# Variants of a minibinder against a Thermaerobacter anti-anti-sigma factor

The target was the anti-anti-sigma regulatory factor (antagonist of anti-sigma factor) from Thermaerobacter.

Target sequence: MDDVLQLPAGSGHRLLLNGDLDFERAERIAAALQRYAGGPVVLDLSRCQFIDSTGIGVLVDALRSYAARGIEVTAVRVRPAVFEVLEIVGAVDVFGRGLFEIVLDEGEDA

Starting binder sequence: MSVEEARRLFREEAEKYREMFRAKVSDEEELRRVERIIREYEEYNERKLERMKAEGASDEKVLFEGLVKPVKFLNDLYKAIEERLRRNQ

Predicted starting complex, target first:
Amino acid sequence: MDDVLQLPAGSGHRLLLNGDLDFERAERIAAALQRYAGGPVVLDLSRCQFIDSTGIGVLVDALRSYAARGIEVTAVRVRPAVFEVLEIVGAVDVFGRGLFEIVLDEGEDA
Amino acid sequence: MSVEEARRLFREEAEKYREMFRAKVSDEEELRRVERIIREYEEYNERKLERMKAEGASDEKVLFEGLVKPVKFLNDLYKAIEERLRRNQ
């Protein structure tokens, strides 16, 4: 039961979070995101129905880590409910609205 | 702390935050958006509490993960809205 699925995407990967970024998964997901050291990455949260303070911290830390390590994040895919929370707490402003892709369907692992 | 106590206390806090948002947010559409987020978070926290009960989570885990951290989320949300409204004046 992998919490993060690493899927090929162009010259890099799409990291699909396999469920909510919540207190149960946060540490395992954070570790998996930190282990990534490949090419350009799409962070795919389309299976994440909601995000709490712990999950926001994991996402923010990952985005900052990738920027510091020179790993390009090409998109952060989120459902509308998650985007609304991220916008209200200021994360969208910090990282730029253009980074976020609002999707209506859950991500496929193929 | 029992799951039942955490559930009751969190619902009380959520209602207090609904009242605070109603007093702070004058735009009807924005208020509906915030109230939707609070409702969805209550449902999410309820599923979390039920899972912790089924798994026999410790009283300390129930307190922190089922009440303290969820209330902090409501407070952080309120502060973020307050700051955004201040900036848009």

All structures and outcomes described here were computed predictions, and none was tested experimentally.

## Ala80→Val

Carrying Ala80→Val, the binder was predicted to attach less firmly than the starting design, which served as the reference. Ala80, on binder helix 3, had rested against target Ile88, and the candidate could not be placed reliably on the target. Valine is branched close to the backbone and suits a helix less well than alanine, which may have disturbed the local fit. The edit was dropped.

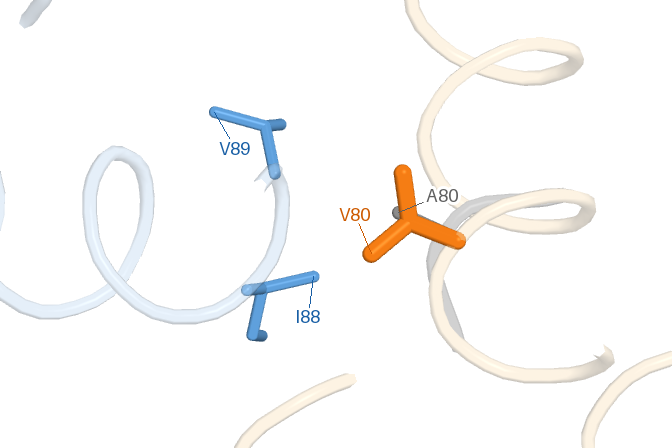
Ala80→Val laid onto the reference pose near target Ile88 and Val89, with the old side chain gray, the new one orange and target residues blue. Each close-up shows one of several predicted models, with close polar atoms joined by dashes; a bond that most other predictions lack is treated as absent in the text.

## Ile81→Glu

With Ile81→Glu applied, predicted binding went down. Ile81 on binder helix 3 had made a nonpolar contact with target Ile88, whereas the candidate had no dependable bound structure. A carboxylate is costly to withdraw from water, and the target's hydrocarbon side chain probably offered nothing in return. The reference kept its isoleucine.

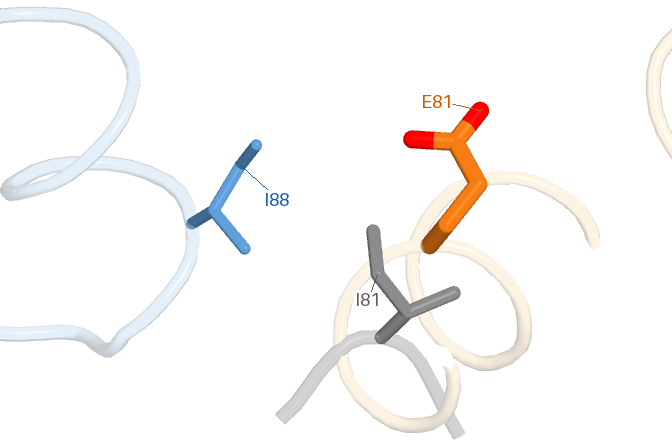
Ile81→Glu beside target Ile88.

## Glu40→Arg

The model suggested that Glu40→Arg had little effect on recognition of the target. Glu40 on binder helix 2 had lain against target Phe50, while the arginine met target Ala81 and formed a salt bridge with target Glu84.

The binder also shifted. Its Lys69 and Asp76 gained contacts with target Phe23 and Ser53, respectively, and its Arg84 hydrogen-bonded to the backbone of target Glu87. Binder Glu55 moved away from the like-charged target Glu24, but binder Tyr41 left target Asp52 and binder Arg51 lost its salt bridge to target Asp22. Gains and losses appeared to cancel, and the reference was unchanged.

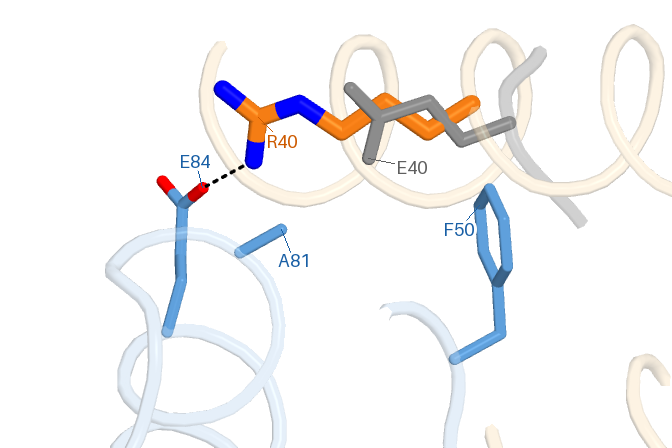
Glu40→Arg with target Phe50, Ala81 and Glu84.

## Asp76→Leu and Leu77→Phe

When Asp76→Leu and Leu77→Phe were introduced into the reference, computed binding declined. On binder helix 3, Asp76 had only grazed target Ser53, and Leu77 had sat against target Ile88. The candidate's position on the target was uncertain. Either the loss of a polar group near the serine or crowding by the larger ring could have been responsible, and neither edit was kept.

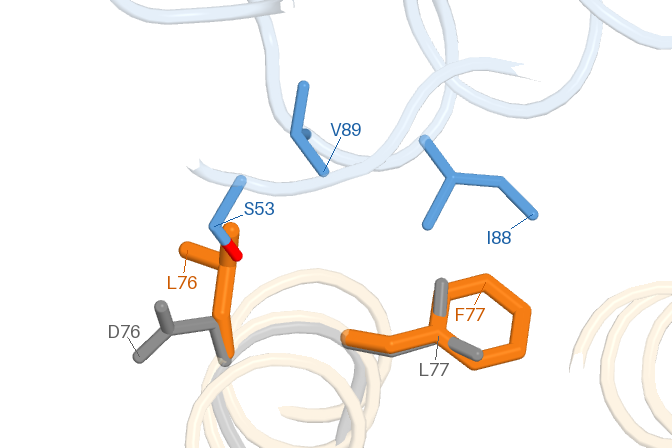
Asp76→Leu and Leu77→Phe laid onto the reference pose, with target Ser53, Ile88 and Val89.

## Ile37→Gln

The candidate carrying Ile37→Gln was expected to hold the target less firmly. From binder helix 2, Ile37 had touched target Phe50, Glu84, Val85 and Ile88, a largely hydrophobic patch. No trustworthy complex emerged with glutamine, whose amide probably lacked hydrogen-bond partners among those nonpolar side chains. Isoleucine was retained.

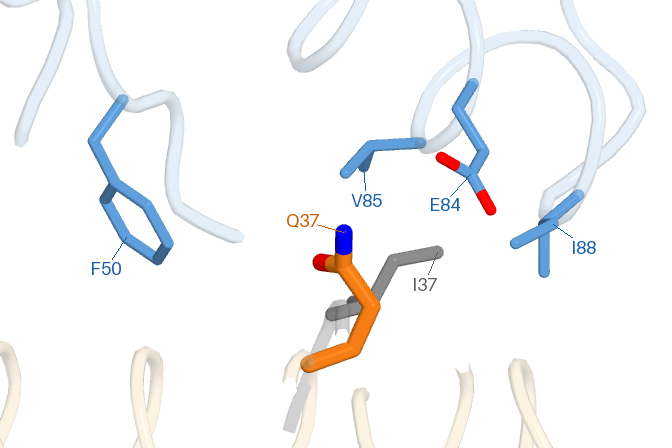
Ile37→Gln among target Phe50, Glu84, Val85 and Ile88.

## Arg84→Gly

Applying Arg84→Gly lowered predicted binding. Arg84, near the end of binder helix 3, had made only glancing contact with target Glu87 and Ile88, and the candidate did not settle into a reliable pose. Such light contacts hardly explained the loss. Glycine may have loosened the helix, or the positive charge may have mattered near the target's glutamate. The edit was set aside.

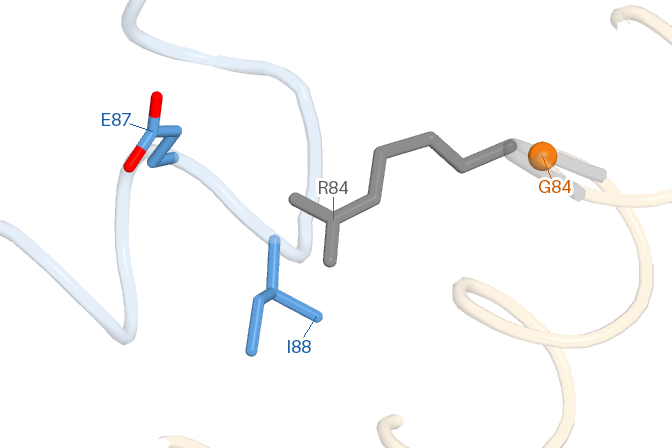
Arg84→Gly near target Glu87 and Ile88.

## Ala80→Lys

The model indicated that Ala80→Lys hindered recognition of the target. The edit replaced a methyl group next to target Ile88 with a long, charged side chain, whose contacts could not be assigned with confidence. Lysine may have been hard to accommodate as helix 3 sat in this reference, although that did not establish a general limit on size or charge. Alanine stayed.

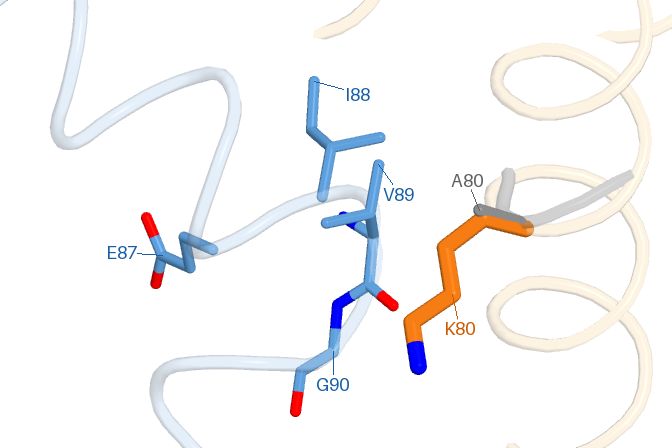
Ala80→Lys laid onto the reference pose, with target Glu87, Ile88, Val89 and Gly90.

## Tyr41→Ala

When Tyr41→Ala was introduced, predicted binding improved greatly. Tyr41 on binder helix 2 had contacted the target loop residues Phe50 and Asp52, and alanine kept only the Phe50 contact. Elsewhere, binder Glu40 came against target Ala81, and binder Arg84 settled onto target Ile88.

The bulky tyrosine had plausibly kept the two surfaces from seating together, so that removing a contact allowed a better overall fit. This candidate became the reference.

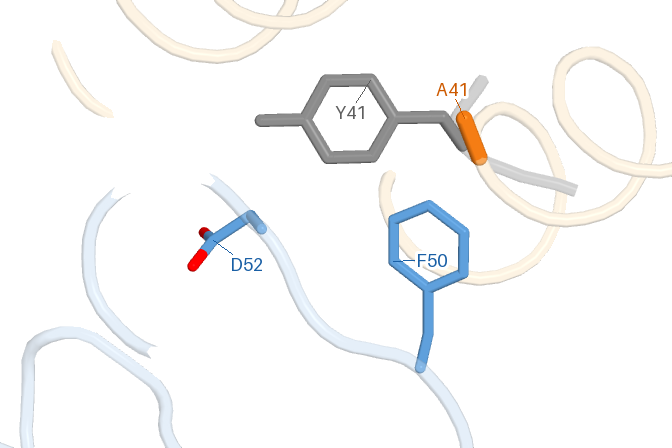
Tyr41→Ala with target Phe50 and Asp52.

## Arg84→Phe

Carrying Arg84→Phe, the binder was predicted to attach far less firmly. In the new reference, binder Arg84 lay against target Ile88, but phenylalanine gave no well-defined complex despite being hydrophobic. Together with the glycine result, this suggested that the position benefited from a flexible, positively charged side chain near target Glu87. Arginine was kept.

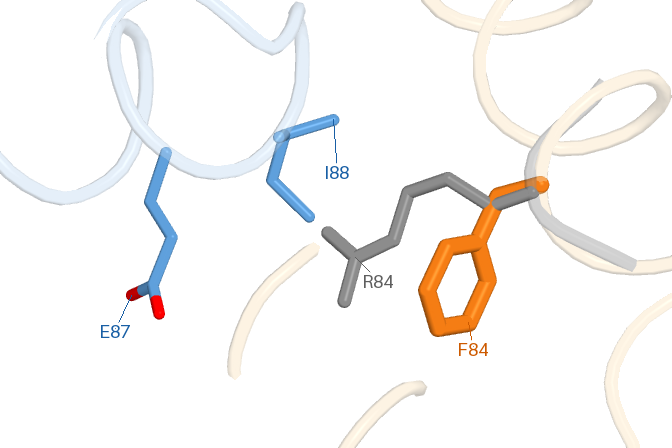
Arg84→Phe laid onto the reference pose beside target Glu87 and Ile88.

## Arg33→His and Ile81→Tyr

With Arg33→His and Ile81→Tyr applied together, modelled binding fell sharply. Arg33 on binder helix 2 had formed a salt bridge with target Glu87 and, like binder Ile81, had touched target Ile88. The candidate's own contacts were unresolved. Histidine, shorter and mostly neutral, would probably not sustain the salt bridge, and tyrosine may have crowded the target's isoleucine. The two effects could not be separated, and both edits were dropped.

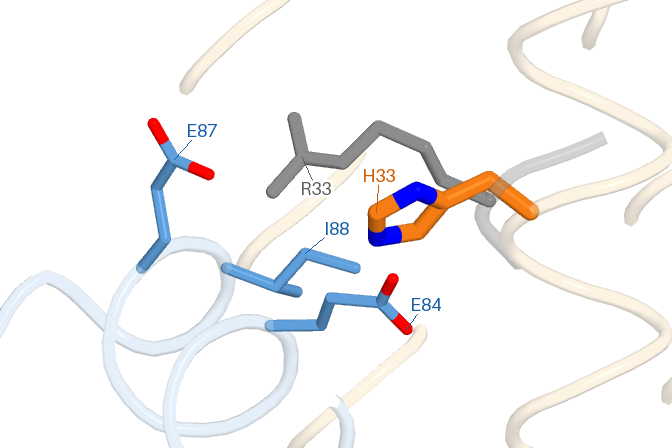
Arg33→His with target Glu84, Glu87 and Ile88.

## Phe73→Lys

The model suggested that Phe73→Lys severely hindered recognition. The ring of Phe73, on binder helix 3, had spanned target Phe50, Asp52 and Val85, and no credible bound arrangement was found with lysine. A flexible, charged chain probably could not replace a flat ring on this partly hydrophobic surface, even with an aspartate nearby. The reference stood.

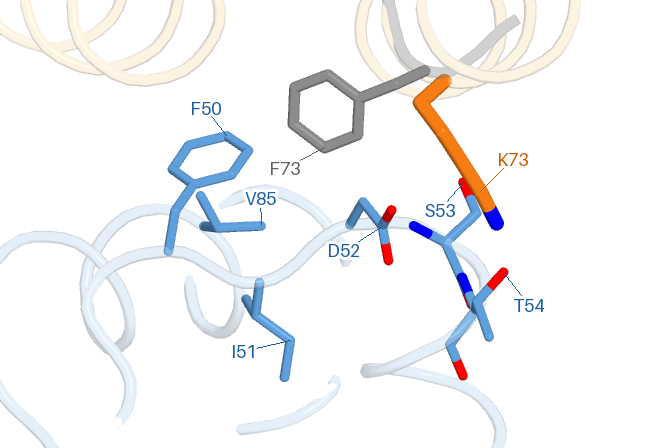
Phe73→Lys laid onto the reference pose, with target Phe50 through Thr54 and Val85.

## Glu30→Leu and Glu40→Arg

When Glu30→Leu and Glu40→Arg were introduced into binder helix 2, computed binding improved by a wide margin. Glu30 had made no consistent target contact, and leucine only brushed target Ile88. Arg40 gave up the glutamate's contact with target Phe50, stayed against target Ala81 and added a salt bridge to target Glu84.

Binder Tyr44 exchanged a contact with target Asp20 for a hydrogen bond to target Asp22, and binder Phe64 and Lys69 closed onto target Phe23. Binder Arg51 lost its salt bridge with target Asp22, and binder Phe73 parted from target Val85.

Removing two negative charges and adding a positive one plausibly suited the acidic target helix. However, Glu40→Arg alone had been neutral while Tyr41 was present, so the gain could not be assigned to either edit. Both were carried forward in the new reference.

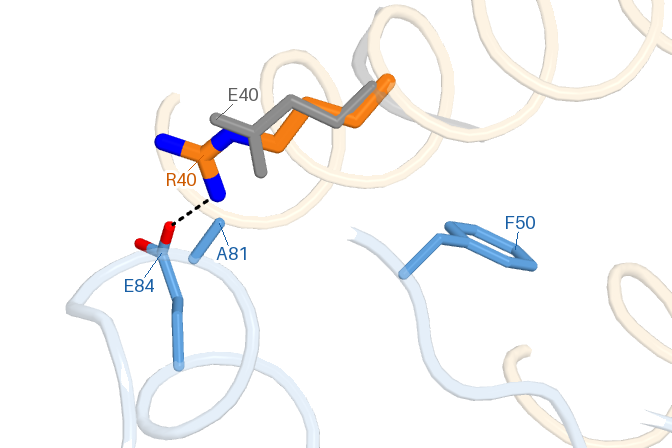
Glu40→Arg near target Phe50, Ala81 and Glu84.

## Glu65→Asp and Phe73→Leu

Carrying Glu65→Asp and Phe73→Leu on helix 3, the binder was expected to attach less firmly. Asp65 still touched target Phe23, and Leu73 still met target Phe50 and Asp52, but binder Phe64 lost its contact with target Phe23. The smaller side chains may have covered the same partners less completely, though the share of each was unknown. The pair was not adopted.

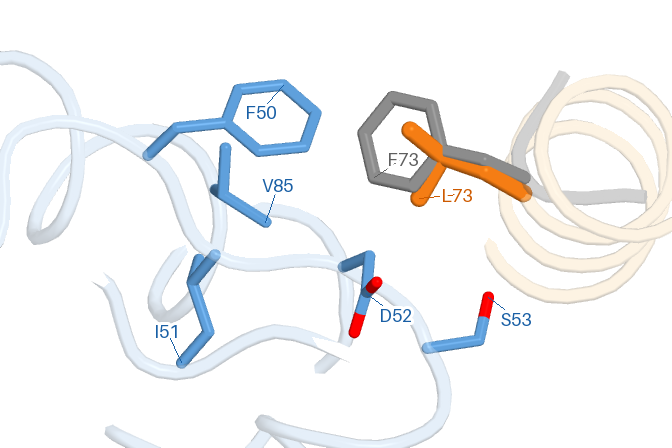
Phe73→Leu with target Phe50, Ile51, Asp52, Ser53 and Val85.

## Lys69→Val

With Lys69→Val applied, predicted binding went up. Lys69 on binder helix 3 had leaned on target Phe23 and hydrogen-bonded to target Thr54. Valine preserved the first contact and gave up the second. A compact nonpolar group probably suited the aromatic ring better, and the hydrogen bond may not have repaid the cost of immobilizing a lysine and partly shielding it from water. The candidate became the reference.

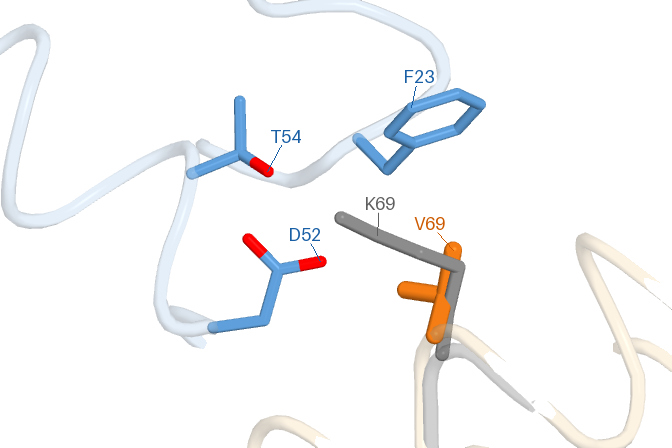
Lys69→Val with target Phe23, Asp52 and Thr54.

## Ile37→Phe and Arg40→Glu

According to the model, Ile37→Phe with Arg40→Glu hindered recognition. Binder Ile37 had contacted Glu84, Val85 and Ile88 on the target helix, whereas phenylalanine kept only Val85 and reached target Phe50. The restored Glu40 merely skimmed target Phe50 and Ala81, and target Glu84 lost its salt bridges to both binder Arg40 and Arg36.

New contacts from binder Phe73 and Asp76 to target Ser53, and a hydrogen bond from binder Arg84 to the backbone of target Glu87, apparently did not compensate. Poorer packing and poorer charge pairing could each have contributed, and the reference was retained.

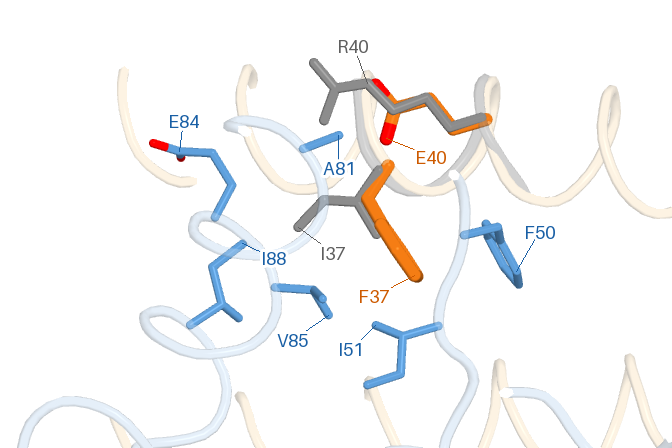
Ile37→Phe and Arg40→Glu with target Phe50, Ala81, Glu84, Val85 and Ile88.

## Ala80→Arg

When Ala80→Arg was introduced, predicted binding held steady. Binder Ala80 now lay against target Val89 rather than Ile88, and arginine maintained that contact, presumably through its aliphatic stem. The changed surroundings might explain why arginine was tolerated when valine and lysine had not been in the starting design. The edit was not carried forward.

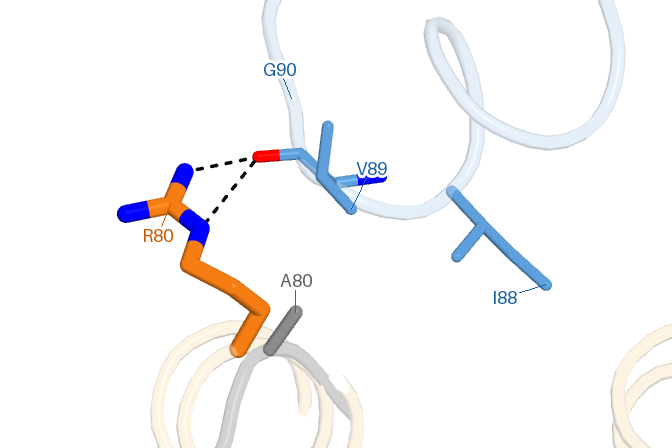
Ala80→Arg beside target Ile88, Val89 and Gly90.

## Phe73→His and Ile81→Met

Carrying Phe73→His and Ile81→Met, the binder was predicted to attach with about equal firmness. His73 lost the contact with target Phe50, kept that with target Asp52 and hydrogen-bonded to the backbone of target Ser53. Met81 took the isoleucine's place against target Ile88. Binder Asp76 gained packing against target Ser53, while binder Arg33 lost a salt bridge to target Glu84. Preserving a ring at one position and a nonpolar chain at the other may have sufficed. The reference was unchanged.

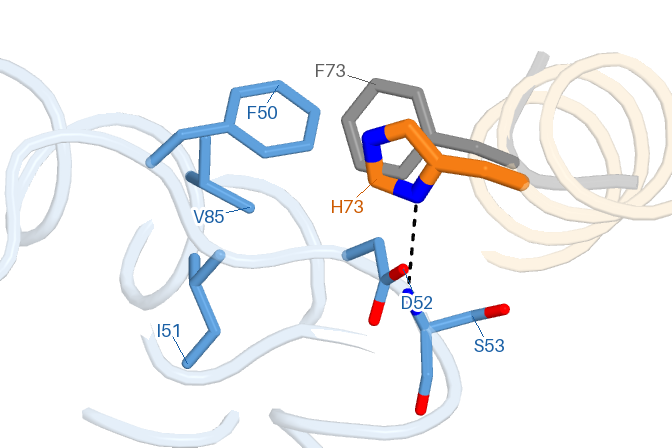
Phe73→His with target Phe50, Ile51, Asp52, Ser53 and Val85.

## Ala41→Leu and Tyr44→His

With Ala41→Leu and Tyr44→His applied to binder helix 2, computed binding stayed essentially flat. Leu41 still touched target Phe50, and His44 reproduced the tyrosine's hydrogen bond to target Asp22 and its packing against target Asp22 and Phe50. Binder Ile37 lost contact with target Ile88, and binder Phe73 with target Phe50, perhaps as the interface made room for leucine. Neither edit was kept.

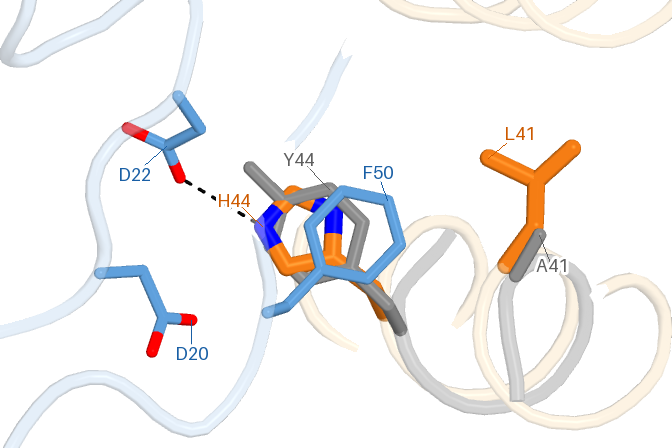
Ala41→Leu and Tyr44→His with target Asp20, Asp22 and Phe50.

## Glu30→Leu, Glu40→Arg, Tyr41→Ala and Lys69→Val combined

The best design overall carried these four edits and was predicted to bind far better than the starting design, with a confidently modelled interface.

Final binder sequence: MSVEEARRLFREEAEKYREMFRAKVSDEELLRRVERIIRRAEEYNERKLERMKAEGASDEKVLFEGLVVPVKFLNDLYKAIEERLRRNQ

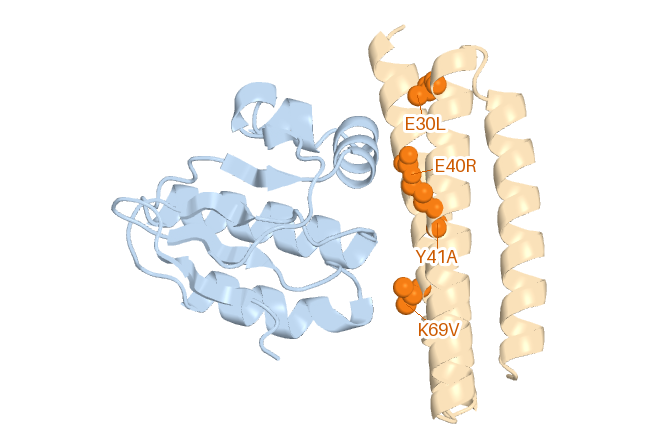
The whole final complex, with the target pale blue, the binder pale orange and the side chains that differ from the start as orange spheres.

Along the target helix, the predictions favored a nonpolar center bordered by positive charge. Binder Ile37 and Ile81 covered target Ile88, with Ile37 also meeting target Val85, while binder Arg33, Arg36, Arg40 and Arg84 paired with target Glu84 or Glu87. Binder position 80, beside target Val89, accepted alanine or arginine in this setting. Binder Leu30 was favored in combination with Arg40, but its own contribution was unresolved.

Around target Phe50 and Asp52, the predictions favored alanine over tyrosine at binder position 41 and a ring at position 73, along with a ring at position 44 able to hydrogen-bond to target Asp22. Within paired edits, the binder tolerated Leu41, His44, His73 and Met81. Target Phe23 was best served by a compact hydrophobic residue at binder position 69, alongside binder Phe64 and Glu65.

The predictions argued against putting glutamine at binder position 37, lysine at 73 or glutamate at 81, where each would face hydrophobic target residues. They also disfavored glycine or phenylalanine in place of binder Arg84 and, at least in the starting design, valine or lysine at binder position 80.